Target, a bacterial DUF503 domain-containing protein: MVVGVSRVDIFFPENHSLKDKRQMLRKVIEKTRAKFNISMIEVDQSNLWQRARIGFTVAGVRQDHVNKVIENVHEYMESLYLGEVIDTSSEIIVIGNEI

Starting nanobody: EVQLVESGGGVVQPGGSLRLSCAASGFTFSEYAMYWYRQAAGIERELIASITRSGFKVYVKSVKGRFTISRDNSENTMYLQMNSLRAEDTGLYYCAKYRRPGFGEDEDFGEDNLYWGQGTLVTVSS

The two are predicted to dock like this:
């Protein structure tokens, strides 16, 4: 079994309140989860108006498939143009004795 | 015609560093995600890192924190900075791209959809 794990830091340049951040973050998460079979959440709740951290995971059988899903999620999030992805950290993990 | 030419391999001591390059031609480099694979003796090629056209990076756990993938679209070149090298990093390193640009799961279920370079050999001798 292969697991992909990704942390995505997003900057919302147009936000001027926590309400604006939560509205934009909700849109990003809802649209992304609607398109991909992944688990996605906000991982660090902060009072920053313009910054949020999202985490998501994907399970699969093959490393290249899981990697492609991670890539597709990243490119999709950028294509929404709801915020700017400013940093990511993504990792592929093999679980079990078979590779 | 698509060409991918890897370079920068060599012999290095454990704990050392190497920087691999992949010179690309025959396609619009900036429109494609790019990939590093490696093949150790007796093992199938394995994906180790990828970089999207927007610059988002993915690593397998075994290299994360030690290797850095990057790209320079003006030079049509992808790089792999390898630090803290270990004996198990020994192998033939390939750059690769998919036949078509963009994203979608239907386009990517195996090595048959990838163009490969010839590889560059990395040997970490103890």
């Amino acid at each position: 079994m292969v697991v992909g794990v990704s942390r995505v830091d997003i900057f919302f340049p147009e936000n001027h309140s926590l309400k604006d951040k939560r509205q934009m973050l909700r849109k990003v998460i809802e649209k992304t989860r609607a398109k991909f079979n992944i688990s996605m959440i906000e991982v660090d709740q902060s009072n920053l108006w313009q910054r949020a951290r999202i985490g998501f995971t994907v399970a699969g059988v093959r490393q290249d498939h899981v990697n492609k899903v991670i890539e597709n999620v990243h490119e999709y999030m950028e294509s929404l143009y709801l915020g700017e992805v400013i940093d990511t950290s993504s990792e592929i993990i093999v679980i079990g004795n078979e590779i | 015609e698509v060409q991918l030419v890897e370079s920068g391999g060599g012999v290095v001591q454990p704990g050392g560093s190497l920087r691999l390059s992949c010179a690309a031609s025959g396609f619009t480099f900036s429109e494609y995600a790019m990939y590093w694979y490696r093949q150790a003796a007796g093992i199938e090629r394995e994906l180790i890192a990828s970089i999207t056209r927007s610059g988002f990076k993915v690593y397998v756990k075994s290299v994360k924190g030690r290797f850095t993938i990057s790209r320079d679209n003006s030079e049509n070149t992808m790089y792999l900075q390898m630090n803290s090298l270990r004996a198990e990093d020994t192998g033939l390193y390939y750059c690769a791209k998919y036949r078509r640009p963009g994203f979608g799961e239907d386009e990517d279920f195996g090595e048959d959809n990838l163009y490969w370079g010839q590889g560059t050999l990395v040997t970490v001798s103890s």

Numbering runs sequentially along each chain rather than following an antibody scheme. The site combines a helical stretch of the target, from Gln63 to Glu78, with a strand from Val85 to Ile93. The binder's CDR2 and nearby framework span both, while CDR1 and CDR3 meet the helix. All structures and binding effects here are computed, and none has been measured.

## Round 1: V58L

Binder Val58 in CDR2 sits between helix and strand, against target Asn67, Ile70, Ser90 and Ile92. Leucine is predicted to weaken binding sharply, so valine stays. No reliable complex emerges, perhaps because the longer side chain does not fit this space.

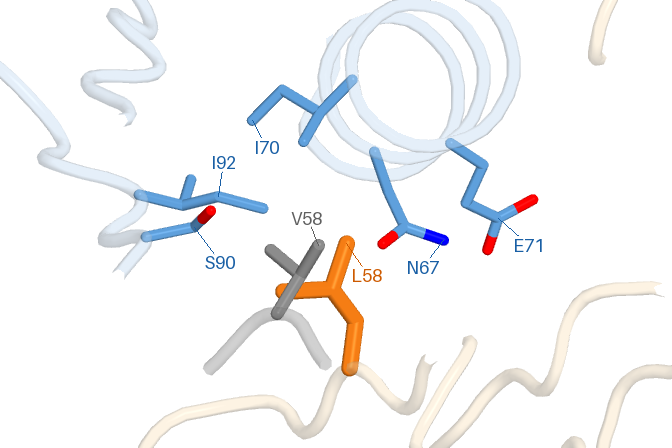
V58L near target Asn67, Ile70, Ser90 and Ile92, with the old side chain gray, the new one orange and target residues blue. Only one of the repeated predictions is pictured each time, with dashes for its possible hydrogen bonds; the discussion ignores those that don't recur across predictions.

## Round 2: F103Y

In the binder's CDR3, Phe103 rests on target Asn72 and Glu75. Predicted binding is essentially unchanged with tyrosine, which is not kept. The new ring packs only against Glu75, and its hydroxyl apparently adds nothing useful.

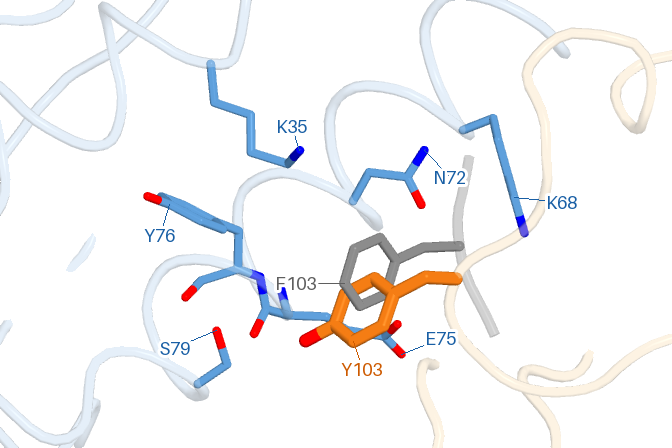
F103Y beside target Asn72, Glu75 and Tyr76.

## Round 3: F103P

Proline now replaces the same ring over target Asn72 and Glu75. Predicted affinity stays about level, and Phe103 remains. Proline touches Asn72, while binder Ser54 gains a hydrogen bond to target Glu78. An aromatic ring seems dispensable here.

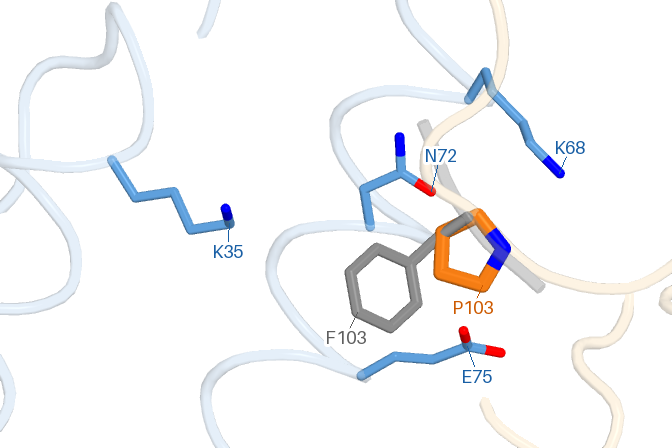
F103P with target Lys68, Asn72 and Glu75.

## Round 4: S50Y

Binder Ser50 in CDR2 hydrogen-bonds to target Asn67 and Glu71. The tyrosine variant is expected to be a much weaker binder and is dropped. Its placement is uncertain, but a bulky ring probably cannot fit where serine meets the helix.

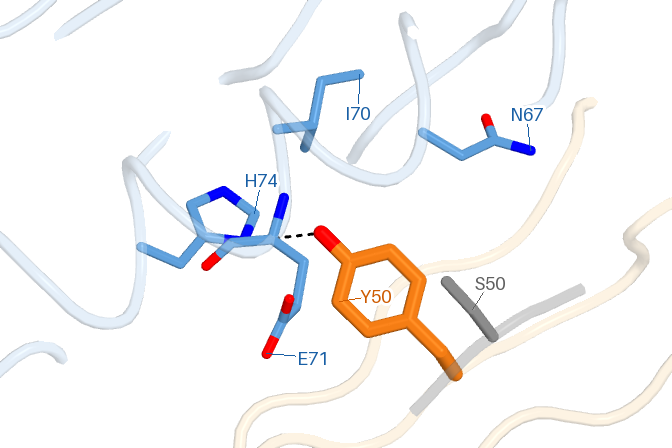
S50Y facing target Asn67, Ile70 and Glu71.

## Round 5: E111D

Binder Glu111 in CDR3 only grazes target Arg62. Aspartate leaves predicted binding about the same and is not adopted. The shorter acid has no consistent partner, suggesting that the original contact matters little.

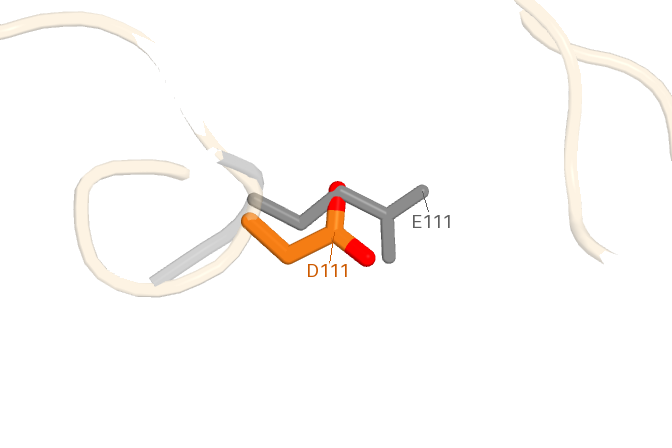
E111D, with no target residue near enough to be drawn.

## Round 6: V58N

This substitution puts an amide in place of binder Val58, which contacts target Asn67, Ile70, Ser90 and Ile92. Predicted affinity decreases steeply, and valine is retained. The variant has no convincing bound arrangement. Burying a polar group against isoleucines is a plausible cost.

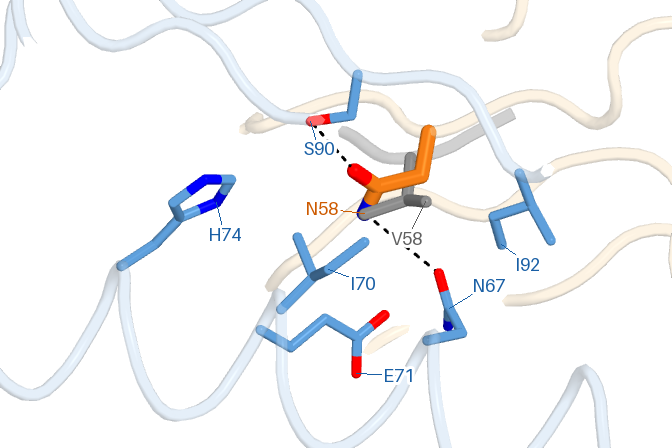
V58N among target Asn67, Ile70, Ser90 and Ile92.

## Round 7: S50R+G110L

Binder Ser50 bonds to target Asn67 and Glu71, while Gly110 in CDR3 brushes target Arg62 and Asp64. The pair is predicted to impair binding severely and is discarded. There is no dependable structure to inspect. Crowding at position 50 would agree with round 4, although the leucine could also be responsible.

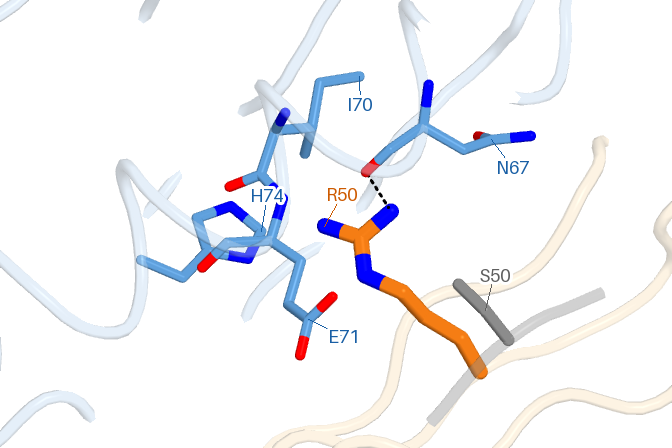
S50R near target Asn67, Glu71 and His74.

## Round 8: V58Q+F103T

Binder Val58 nestles against target Asn67, Ile70, Ser90 and Ile92, and binder Phe103 covers target Asn72 and Glu75. With both replaced, predicted binding is greatly reduced, so neither substitution stays. New contacts cannot be assigned reliably. Given the earlier single substitutions, glutamine at 58 is the likelier cause.

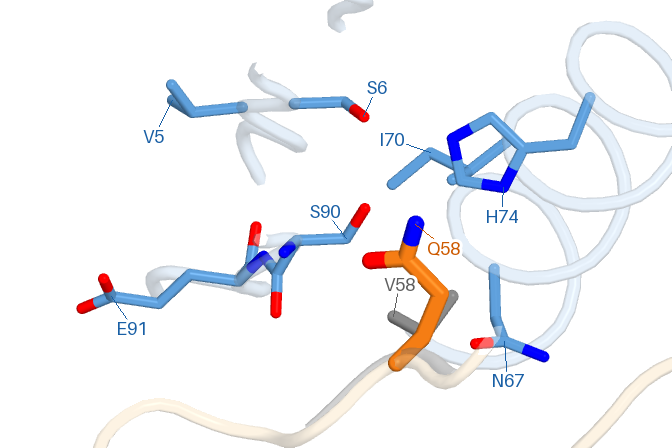
V58Q laid onto the earlier design's pose, near target Asn67, Ile70 and Ser90.

## Round 9: F103R

Arginine brings a positive charge to where binder Phe103 meets target Asn72 and Glu75. Predicted affinity hardly moves, and phenylalanine stays. Arginine only skims those residues, forming no salt bridge, and binder Ser54 again bonds to target Glu78. Close packing at 103 appears to contribute little.

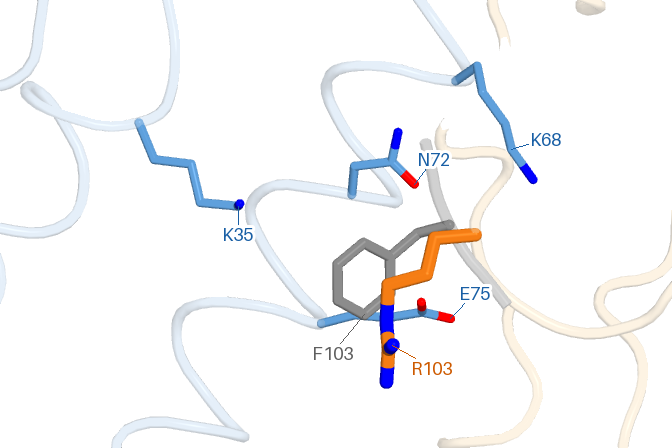
F103R alongside target Lys68, Asn72 and Glu75.

## Round 10: K57Q+Y59P

In the binder's CDR2, Lys57 lightly touches target Ser90, and Tyr59 pairs backbone to backbone with target Ser90 and Ile92. This variant is expected to be a far weaker binder and is set aside. No trustworthy complex is obtained. Proline lacks a backbone NH and probably disrupts the strand pairing, though its effect is not isolated.

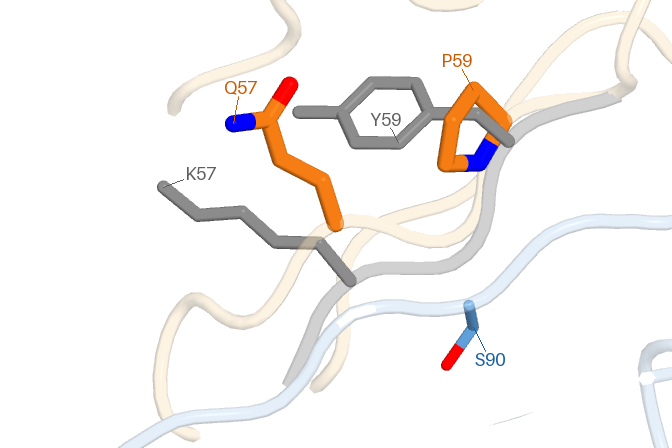
K57Q+Y59P beside target Ser90.

## Round 11: Y98L

Binder Tyr98 in CDR3 makes only glancing contact with target Asp64 and Lys68. Leucine is predicted to weaken binding greatly, so tyrosine remains. The variant cannot be placed with confidence, and such light contacts do not explain the loss. The ring may help shape CDR3.

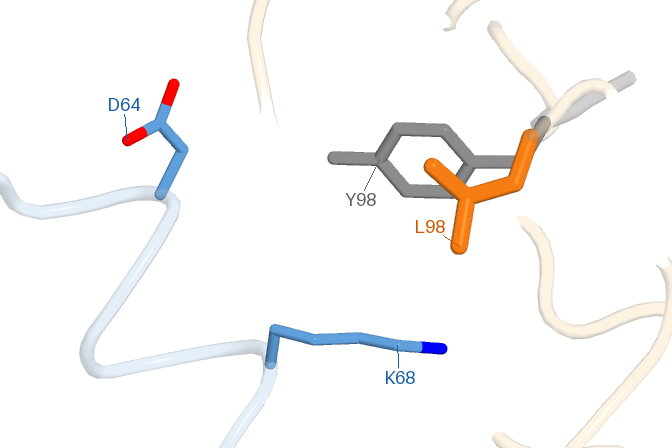
Y98L near target Asp64 and Lys68.

## Round 12: D108E

Binder Asp108 in CDR3 has no persistent contact with the target. Predicted binding is effectively unchanged with glutamate, and the starting sequence is still the best design so far. The longer acid finds no partner either, which probably explains the indifference.

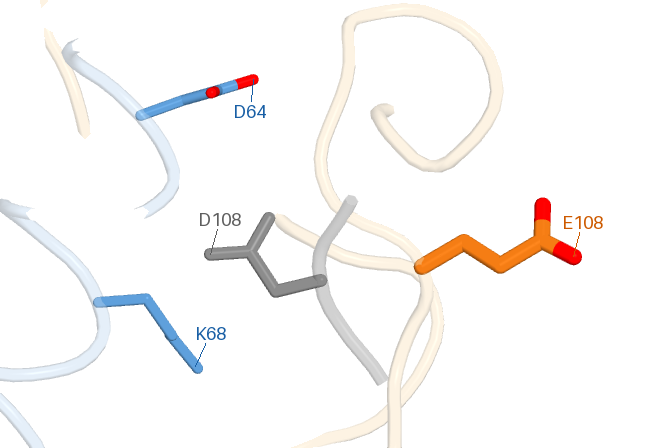
D108E with target Asp64 and Lys68.

## Round 13: F56R+F109Y

Binder Phe56 in CDR2 lies against target His74, Glu78, Val85 and Thr88, while Phe109 in CDR3 touches target His65. Together the substitutions are predicted to strengthen binding, making this the best design so far.

Arg56 keeps the packing on target His74, Val85 and Thr88, forms a salt bridge with Glu78 and hydrogen-bonds to the Val85 backbone. Tyr109 contacts both target His65 and Lys68, and binder Ser54 bonds to target Glu78. Either substitution could account for the gain.

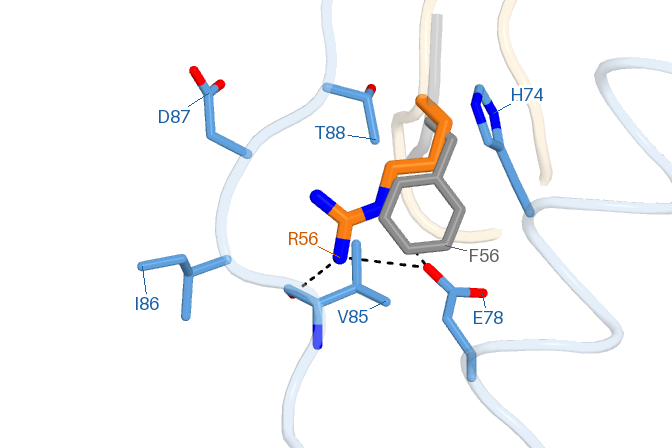
F56R among target His74, Glu78, Val85 and Thr88.

## Round 14: T52S

Binder Thr52 in CDR2 leans on target Glu71. Predicted affinity increases with serine, which is carried forward alongside Arg56 and Tyr109.

Ser52 has no stable target contact, and hydrogen bonds disappear from binder Tyr35, Ser50 and Ser54 to target Lys68, Glu71 and Glu78, respectively. The contacts do not explain the gain. Removing the methyl group might let the loop settle with less strain.

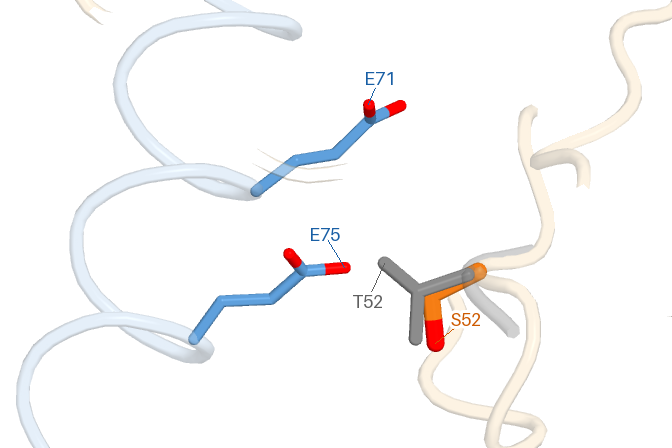
T52S next to target Glu71 and Glu75.

## Round 15: E107D

Binder Glu107 in CDR3 makes no lasting target contact. The aspartate variant is expected to bind about equally well and is not kept. Asp107 also lacks a partner, and a new hydrogen bond from the binder's Gly102 backbone to target Lys68 brings no evident benefit.

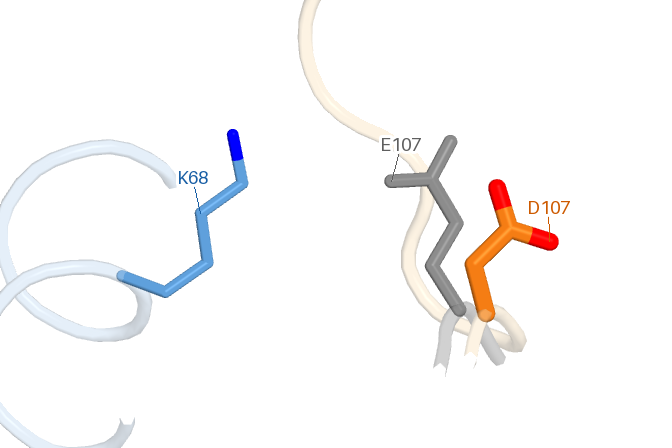
E107D near target Lys68.

## Round 16: Y59N+Y98K

Binder Tyr59 pairs with the backbone of target Ser90 and Ile92, and binder Tyr98 grazes target Asp64 and Lys68. Predicted binding is reduced, so both tyrosines stay.

Asn59 keeps only the Ile92 pairing, and Lys98 sits close to target Lys68. Binder Val58 loses its contact with target Asn67 and binder Lys64 its bond to target Ser89, although binder Leu47 gains packing on target Asp64. Looser strand pairing and repulsion between the lysines may both contribute.

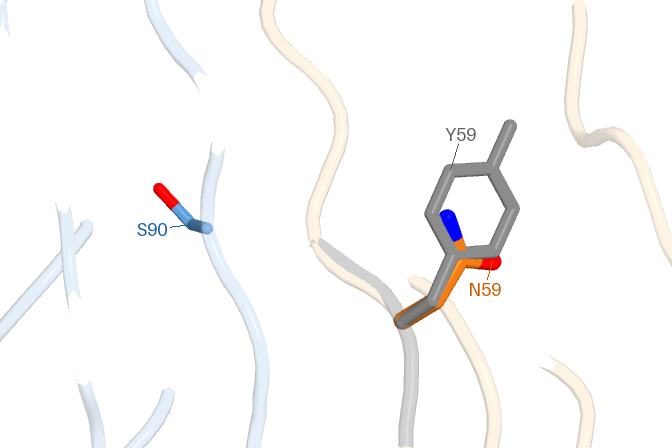
Y59N beside target Ser90.

## Round 17: R56F

Binder Arg56 now packs against target His74, Glu78 and Thr88, with a salt bridge to Glu78. Restoring phenylalanine is predicted to improve binding, and this becomes the best design so far.

The ring contacts target His74, Glu75, Glu78, Val85 and Thr88. Binder Ser52 and the Ser54 backbone gain hydrogen bonds to target Glu75. Meanwhile, binder Tyr35 loses packing on target Glu71, and binder Leu47 loses a backbone bond to target Gln63. With serine at 52, phenylalanine seems to seat CDR2 better against the helix. Tyr109 may therefore have driven the gain in round 13, but it is never tested alone.

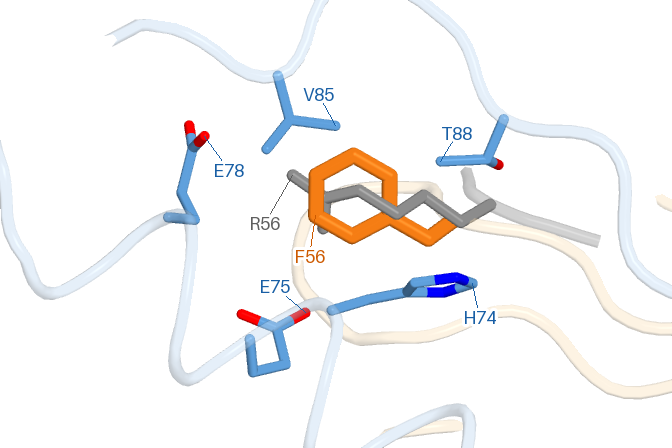
R56F against target His74, Glu75, Glu78, Val85 and Thr88.

## Round 18: K57S+Y59N

Binder Lys57 brushes target Thr88 and Ser90, while binder Tyr59 pairs with target Ser90 and Ile92. Predicted affinity decreases sharply, and the pair is rejected.

Ser57 keeps the same faint contacts, but Asn59 again loses the Ser90 backbone bond. Binder Phe56 slips off target Glu75, while binder Tyr98 gains packing on target Lys68. The recurring loss suggests that tyrosine holds the backbone at 59 in a shape suited to pairing, although K57S may share the blame.

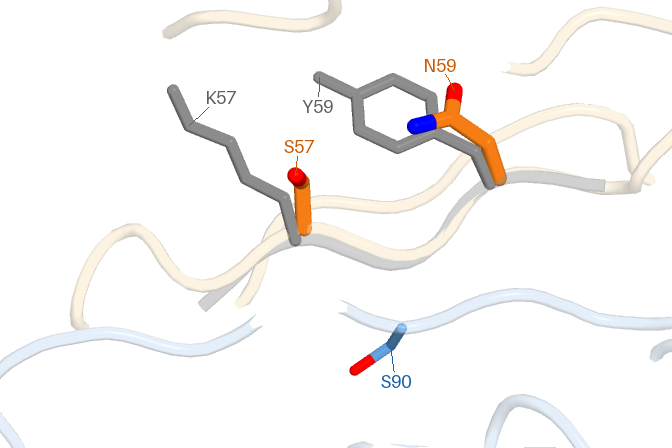
K57S+Y59N next to target Ser90.

## The resulting design

The overall best is T52S+F109Y, which has a confidently modelled interface and is expected to be a much stronger binder than the start.

Final nanobody: EVQLVESGGGVVQPGGSLRLSCAASGFTFSEYAMYWYRQAAGIERELIASISRSGFKVYVKSVKGRFTISRDNSENTMYLQMNSLRAEDTGLYYCAKYRRPGFGEDEDYGEDNLYWGQGTLVTVSS

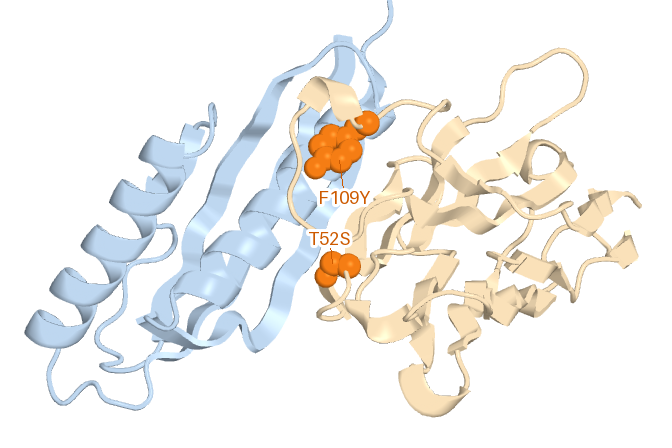
The final complex, with the target pale blue, the binder pale orange and the side chains changed by T52S+F109Y as orange spheres.

## What this target wants

The predictions favor an interface carried by CDR2 and the adjoining framework. The backbones of binder Tyr59 and Lys61 pair with the target strand, supported by binder Val60 and Lys64. Between strand and helix, binder position 58 favors compact, hydrophobic valine, and position 56 favors phenylalanine over arginine once 52 is serine.

Against the helix, small polar side chains are preferred at 50 and 52. Binder Ser50 bonds to target Asn67, while binder Ser52, Ser54 and Arg53 gather around target Glu75, the arginine forming a salt bridge. Binder Tyr35 bonds to target Lys68 and Glu71, and binder Tyr109 rests on that same lysine.

Binder positions 103, 107, 108 and 111 tolerate the single substitutions tried, with no predicted gain. The predictions argue against bulk at 50, longer or polar side chains at 58, and replacing Tyr98 despite its slight contact. Proline and asparagine at 59 also look unfavorable, although both appear only in paired substitutions.